The target is a phosphoesterase from Thermotogaceae.

Target sequence: MKRFLLISDSHVPVRMASLPDEILNSLKEYDGVIGLGDYVDLDTVILLEKFSKEFYGVHGNMDYPDVKEHLPFSKVLLVEGVTIGMCHGWGAPWDLKDRLLKVFNEKPQVILFGHTHEPEDTVKAGVRFLNPGSLAEGSYAVLELDGGEVRFELKTL

Starting binder sequence: QLKPKTYVNVLLRFFKKIQKASGNRRKMKVIAFAQLVKEFLELVIRTGDKDAEEMYIGLIEYVFKNLKNPEIRKEIEEELKKELSQ

All structures and binding outcomes described here are computed predictions, not measurements.

## Step 1: Val10Leu, Val30Thr, Lys81Val

In the binder's first helix, Val10Leu enlarged a side chain that rested on target Leu42 and Ile46. Val30Thr in helix 2 and Lys81Val in helix 4 changed residues with no lasting hold on the target. The variant scored below the starting design, which remained the running best. Leu10 kept both partners and also reached target Asp43, so it may have crowded a charged group with nonpolar bulk, although the other substitutions could share the blame.

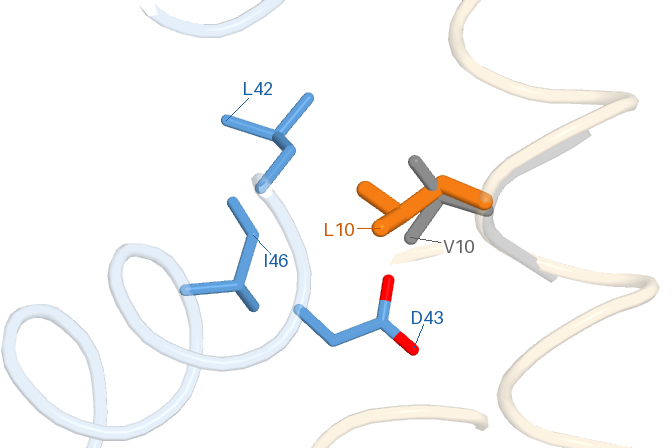
Val10Leu beside target Leu42, Asp43 and Ile46, with the old side chain in gray, the new one in orange and target residues in blue. In every panel, a dashed line is a polar contact in that particular model; some don't hold up in repeat predictions, and the text doesn't count them.

## Step 2: Lys3Arg, Val44Ile

Lys3Arg changed a residue in the binder's N-terminal loop that lay against target Glu69 and formed a salt bridge with it. Val44Ile, in helix 2, was outside the interface. Predicted affinity increased, and both substitutions were carried forward. Arg3 made the same contacts as lysine, leaving the gain without an obvious structural cause. Arginine's broad guanidinium group may simply pair better with a carboxylate.

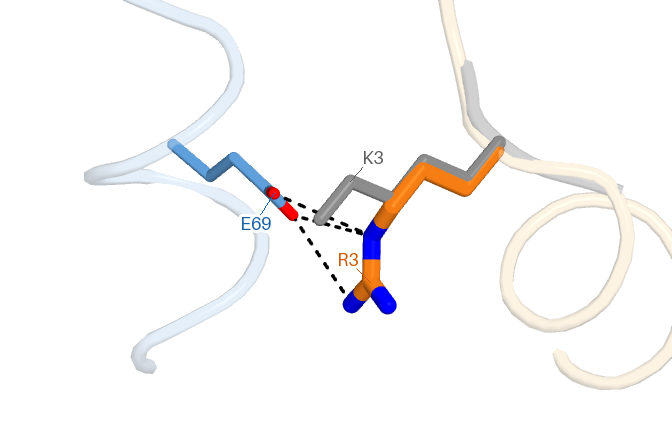
Lys3Arg next to target Glu69.

## Step 3: Asn24Gln, Met28Phe, Glu39Tyr

Along binder helix 2, Asn24Gln lengthened a hydrogen-bond partner of target Asn25, Met28Phe replaced a side chain nestled against target Leu24 and Phe51, and Glu39Tyr removed the acid paired with target Lys50. The variant scored far below the running best and was dropped. It could not be placed reliably on the target, so its contacts are unknown. Losing a salt bridge and trading flexible methionine for a rigid ring are both plausible costs.

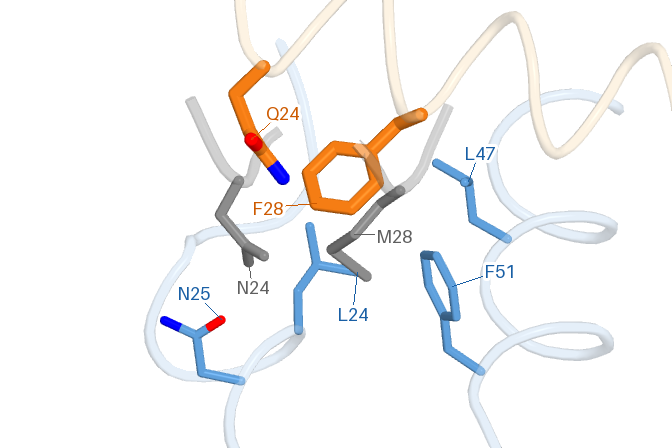
Met28Phe and Asn24Gln with target Leu24, Asn25, Leu47 and Phe51.

## Step 4: Arg3Lys, Ala32Leu, Leu36Phe

Arg3Lys restored the original partner of target Glu69. In helix 2, Ala32Leu enlarged a residue that grazed target Leu47, Lys50 and Phe51, and Leu36Phe enlarged one resting on target Ile46. The combination was predicted to weaken binding greatly and was discarded. No dependable binding orientation emerged. Because Lys3 had been compatible with the starting interface, excess bulk at positions 32 and 36 is the likelier cause.

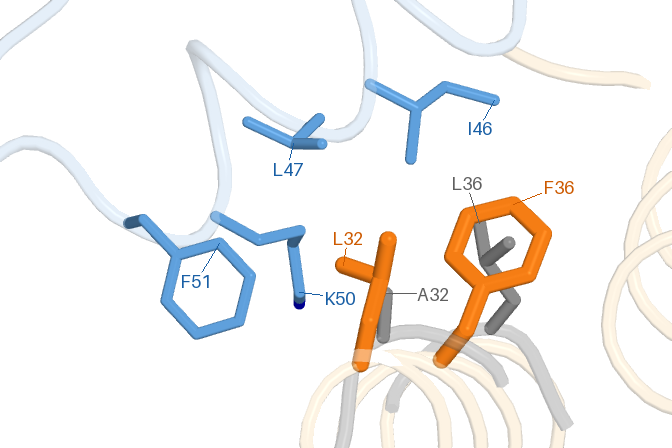
Ala32Leu and Leu36Phe with target Ile46, Leu47, Lys50 and Phe51.

## Step 5: Arg3Asn, Leu36Thr

Arg3Asn removed the charge facing target Glu69, while Leu36Thr put a smaller, more polar residue where leucine met target Ile46. The pair underperformed in silico and was not kept. Asn3 only brushed Glu69, and Thr36 hardly reached target Ile46 and Lys50.

Elsewhere, binder Val10 and Lys17 settled against target Asp43, and binder Arg25 against target Asp21. However, binder Phe14 lost target Leu47, and Arg25 lost its hydrogen bonds to target Ser18 and the Leu19 backbone. The shorter side chains may have let the whole binder shift.

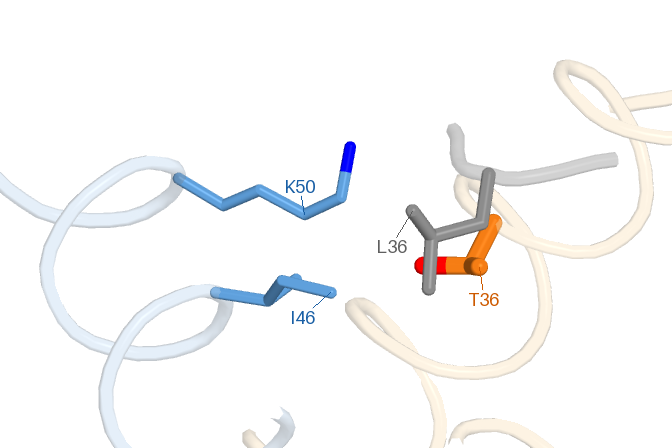
Leu36Thr near target Ile46 and Lys50.

## Step 6: Lys29Tyr, Gln35Met, Glu83Ile

Lys29Tyr in helix 2 and Glu83Ile in helix 4 replaced residues with no consistent target contact, and Gln35Met changed a helix 2 residue lying against target Lys50. This design was predicted to bind more tightly and became the running best. Tyr29 now met target Leu47, Met35 stayed on Lys50, and Ile83 remained off the interface. Covering the leucine and giving the lysine's hydrocarbon stem a nonpolar neighbor could both have helped, but neither change was tested alone.

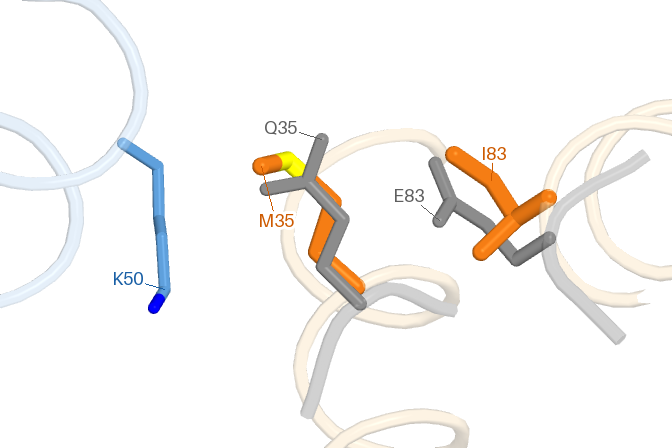
Gln35Met and Glu83Ile, shown with target Lys50.

## Step 7: Val10Ala, Phe40Leu, Met55Leu

Val10Ala trimmed the helix 1 residue touching target Leu42 and Ile46. It came with Phe40Leu in helix 2 and Met55Leu in helix 3, neither at a contact position. The variant outperformed the running best in silico and took its place. Ala10 only skimmed target Asp43 and Ile46, and the new leucines did not engage the target, so the contacts do not explain the gain. A smaller residue at position 10, or altered packing within the binder, may have let the helices seat better.

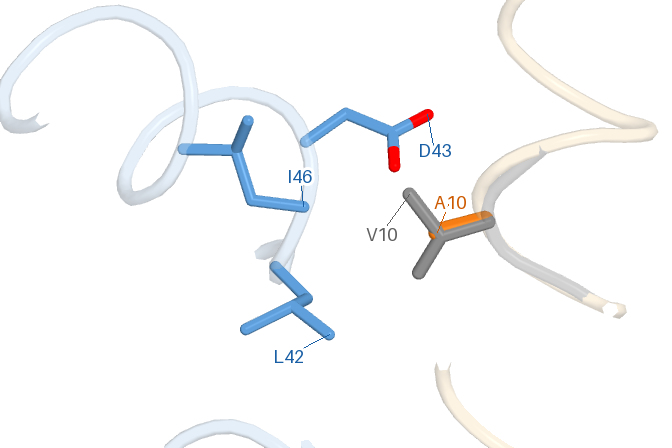
Val10Ala beside target Leu42, Asp43 and Ile46.

## Step 8: Leu2Phe, Arg13Lys, Arg25Lys

Leu2Phe changed a loop residue touching target Leu42 and His70. Arg13Lys, in helix 1, replaced a salt-bridge partner of target Asp43. Arg25Lys, in helix 2, replaced a residue that paired with target Asp21 and hydrogen-bonded to target Ser18 and the Leu19 backbone. Predicted affinity decreased sharply, and the running best stood.

Phe2 added a contact with target Ile46, but Lys13 touched Asp43 without a salt bridge, and Lys25 lost the backbone hydrogen bond. Lysine preserves arginine's charge but not its reach or spread of hydrogen-bond donors, which may have mattered here.

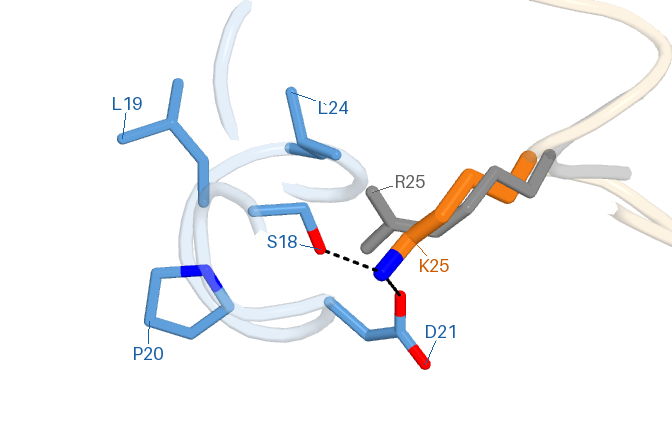
Arg25Lys with target Ser18, Leu19, Pro20, Asp21 and Leu24.

## Step 9: Arg3Asn, Phe14His, Leu36Tyr

Arg3Asn took away the charged partner of target Glu69. Phe14His altered the helix 1 ring spanning target Asp43, Ile46 and Leu47, and Leu36Tyr replaced another residue on Ile46. The design scored far below the running best and was set aside. Its position on the target was too uncertain to assign contacts. Polar groups on histidine and tyrosine may be costly to bury against a largely nonpolar patch.

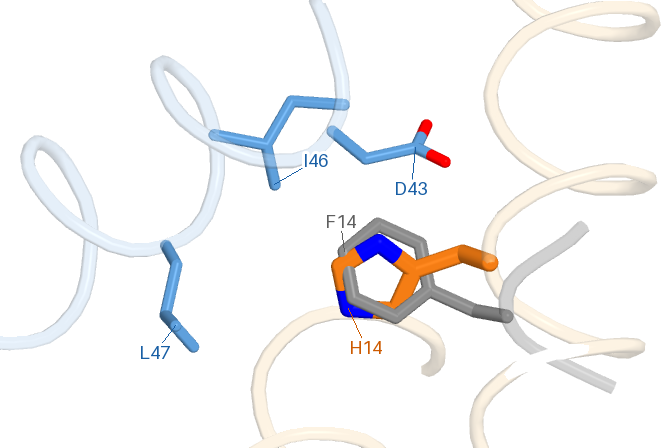
Phe14His with target Asp43, Ile46 and Leu47.

## Step 10: Arg13Ala, Tyr29Gln

Arg13Ala cut back the side chain paired with target Asp43, and Tyr29Gln removed the ring lying on target Leu47. The variant was predicted to bind much more weakly and was not retained. Ala13 still touched Asp43 but could form no salt bridge, while Gln29 scarcely reached Leu47. Binder Lys17 gained a salt bridge to target Asp41 and leaned on Asp43, apparently too little to offset those losses.

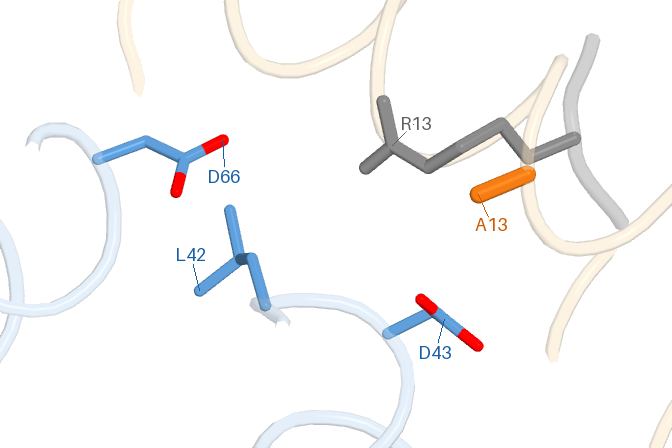
Arg13Ala near target Leu42, Asp43 and Asp66.

## Step 11: Asn24Asp, Arg25Ser

Asn24Asp put a negative charge on the hydrogen-bond partner of target Asn25. Arg25Ser shortened the residue linking target Ser18, Leu19 and Asp21. Predicted affinity decreased, and neither substitution was kept. Both new residues lost regular contact with the target, though binder Met28 picked up target Leu47. The missing polar network probably accounts for the decline, and an added acid would also be a poor neighbor for target Asp21.

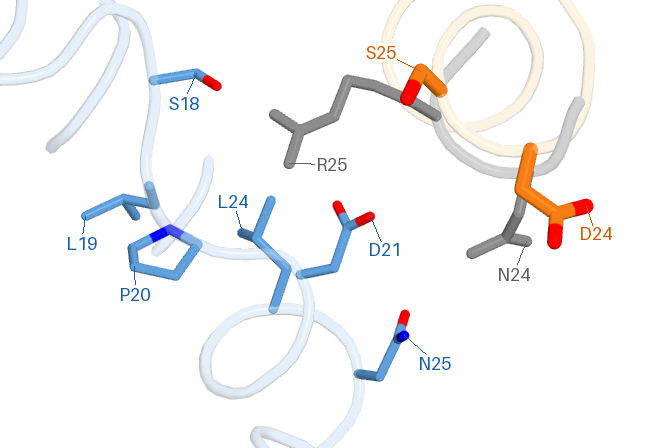
Arg25Ser and Asn24Asp with target Ser18, Leu19, Asp21 and Asn25.

## Step 12: Ala10Gly, Tyr29Arg, Ala32Ser

Ala10Gly removed a methyl group grazing target Asp43 and Ile46. Tyr29Arg put a charge where the ring met target Leu47, and Ala32Ser added a hydroxyl to a residue lightly touching target Leu47 and Phe51. The combination underperformed badly in silico and was abandoned, with no trustworthy bound arrangement to inspect. Glycine may have destabilized helix 1, while arginine and serine may have suited the nonpolar surface poorly.

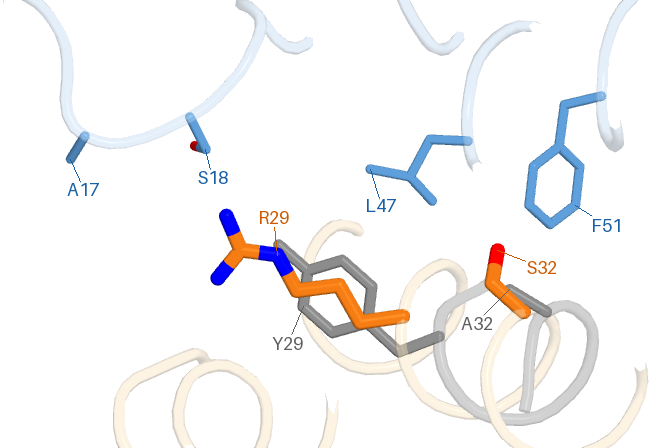
Tyr29Arg and Ala32Ser with target Ala17, Ser18, Leu47 and Phe51.

## Step 13: Arg3Pro, Tyr29Leu, Leu55Met

Arg3Pro replaced the loop's link to target Glu69, Tyr29Leu exchanged the ring on target Leu47 for a shorter branched chain, and Leu55Met reverted a noncontacting residue in helix 3. These substitutions were predicted to weaken binding, so the running best was unchanged. Pro3 no longer engaged the target, Leu29 made only glancing contact with Leu47, and Met55 stayed off the interface. Position 29 may need reach as well as nonpolar character, though the lost salt bridge could equally explain the result.

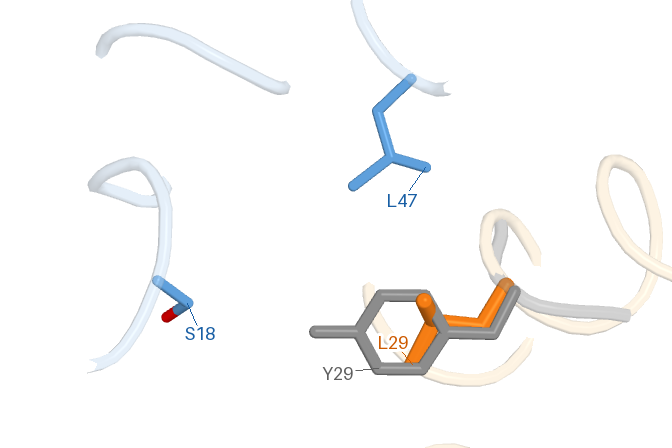
Tyr29Leu near target Ser18 and Leu47.

## Step 14: Arg13Trp, Phe14Tyr, Glu39Lys

Arg13Trp replaced a charged partner of target Asp43, Phe14Tyr added a hydroxyl to the ring over target Asp43, Ile46 and Leu47, and Glu39Lys reversed the charge facing target Lys50. Predicted affinity fell steeply, and the variant was dropped. Its placement on the target was unreliable, but neither Trp13 nor Lys39 could supply the former salt bridges, and Lys39 might repel Lys50. The hydroxyl's effect cannot be separated from these.

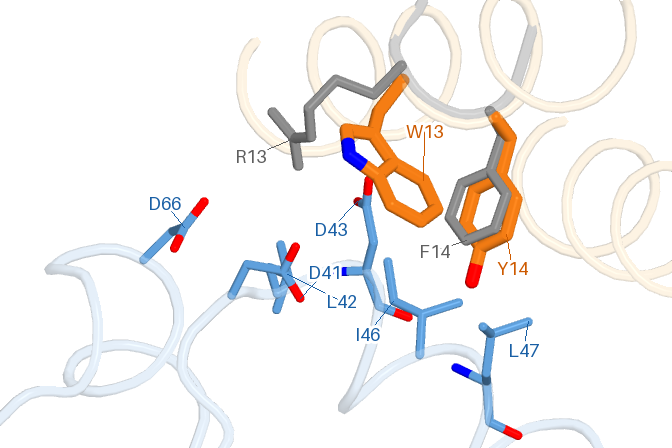
Arg13Trp and Phe14Tyr, with the variant laid onto the earlier design's pose, beside target Asp41, Leu42, Asp43, Ile46, Leu47 and Asp66.

## Step 15: Leu2Asn, Lys17Asn, Arg25Lys

Leu2Asn introduced a polar residue where leucine touched target Leu42 and His70. Lys17Asn neutralized a helix 1 partner of target Asp43, and Arg25Lys again altered the link to target Ser18, Leu19 and Asp21. The design scored far below the running best and went no further.

Asn2 retained only a faint touch on His70, and Asn17 offered Asp43 a hydrogen bond in place of a salt bridge. This time Lys25 kept all of arginine's interactions and also met target Leu24, which points toward positions 2 and 17 as the likelier causes.

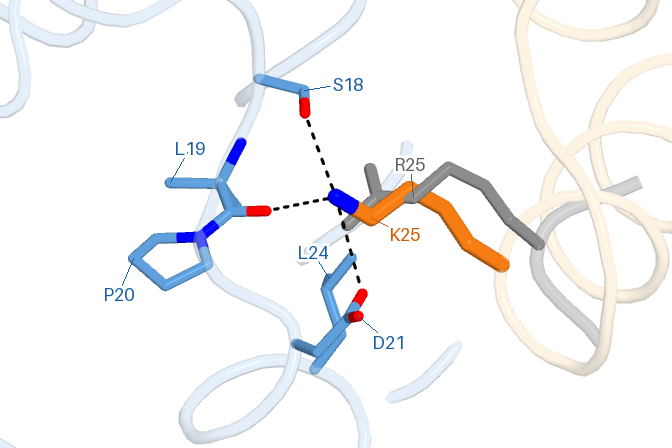
Arg25Lys beside target Ser18, Leu19, Pro20, Asp21 and Leu24.

## Step 16: Leu2Pro, Arg13Lys, Met28Val

Leu2Pro changed the residue on target Leu42 and His70, Arg13Lys the one paired with target Asp43, and Met28Val the one against target Leu24 and Phe51. Much weaker binding was predicted, and none was carried forward. Val28 kept both partners, but Pro2 lost Leu42 and only brushed His70. As in step 8, Lys13 touched Asp43 without forming a salt bridge, which supports the inference that this position needs arginine's geometry.

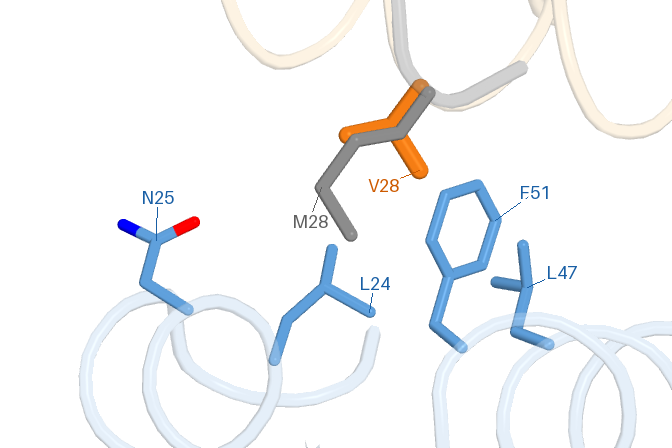
Met28Val with target Leu24, Asn25, Leu47 and Phe51.

## Step 17: Ala10Ile, Phe14Ile, Met28Phe

Ala10Ile enlarged the residue skimming target Asp43 and Ile46, Phe14Ile removed the ring over target Asp43, Ile46 and Leu47, and Met28Phe introduced a ring against target Leu24 and Phe51. The variant underperformed the running best by a wide margin in silico and was discarded. Ile10 met target Leu42 and Ile46, and Phe28 kept methionine's partners. However, Ile14 fell out of contact, and binder Leu2 lost Leu42. Uncovering the patch beneath Phe14 is a plausible cause, and bulk at position 10 may have displaced the loop.

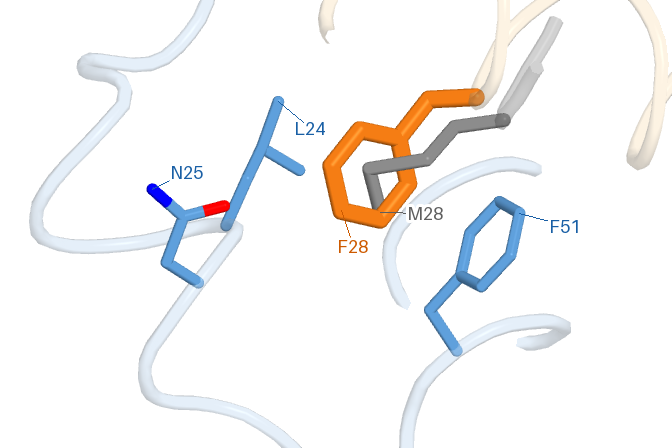
Met28Phe next to target Leu24, Asn25 and Phe51.

The overall best was the design from step 7, which carried Lys3Arg, Val10Ala, Lys29Tyr, Gln35Met, Phe40Leu, Val44Ile, Met55Leu and Glu83Ile. It scored far above the starting design, and its interface was predicted with confidence.

Final binder sequence: QLRPKTYVNALLRFFKKIQKASGNRRKMYVIAFAMLVKELLELIIRTGDKDAEELYIGLIEYVFKNLKNPEIRKEIEEELKKILSQ

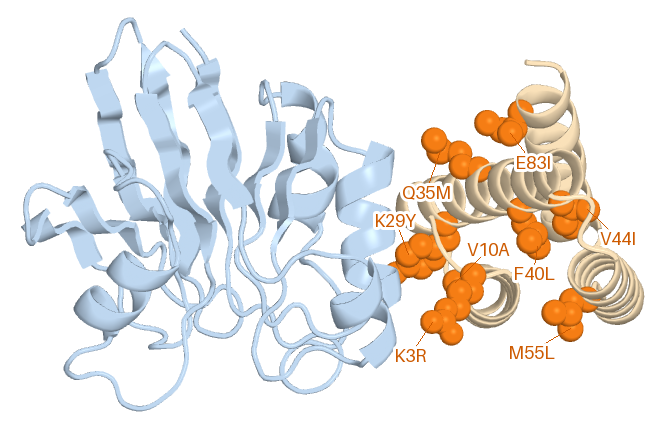
The final complex, with the target in pale blue, the binder in pale orange and side chains that differ from the start as orange spheres.

Because substitutions always came in groups, the preferences of individual positions are inferences. The predictions favor nonpolar coverage of the target's helical surface: binder Phe14 over target Ile46 and Leu47, Tyr29 on Leu47, Leu36 on Ile46, Met28 against Leu24 and Phe51, Ile31 on Phe51, and Met35 along Lys50. Binder Leu2 extends this coverage to target Leu42 and His70.

Around that patch, they favor complementary charges and hydrogen bonds. Binder Arg13 and Lys17 pair with target Asp43, Arg3 with target Glu69, and Glu39 with target Lys50. Binder Arg25 ties together target Ser18, Leu19 and Asp21, while Asn24 hydrogen-bonds to target Asn25. Designs with arginine at binder positions 3, 13 and 25 scored above variants carrying lysine there.

At binder positions 10 and 32, the predictions favor small, helix-friendly alanine. They argue against adding bulk at those sites, removing or reversing the charges in the salt bridges, replacing Phe14 or Tyr29, and exchanging Leu2 or Leu36 for aromatic or polar side chains.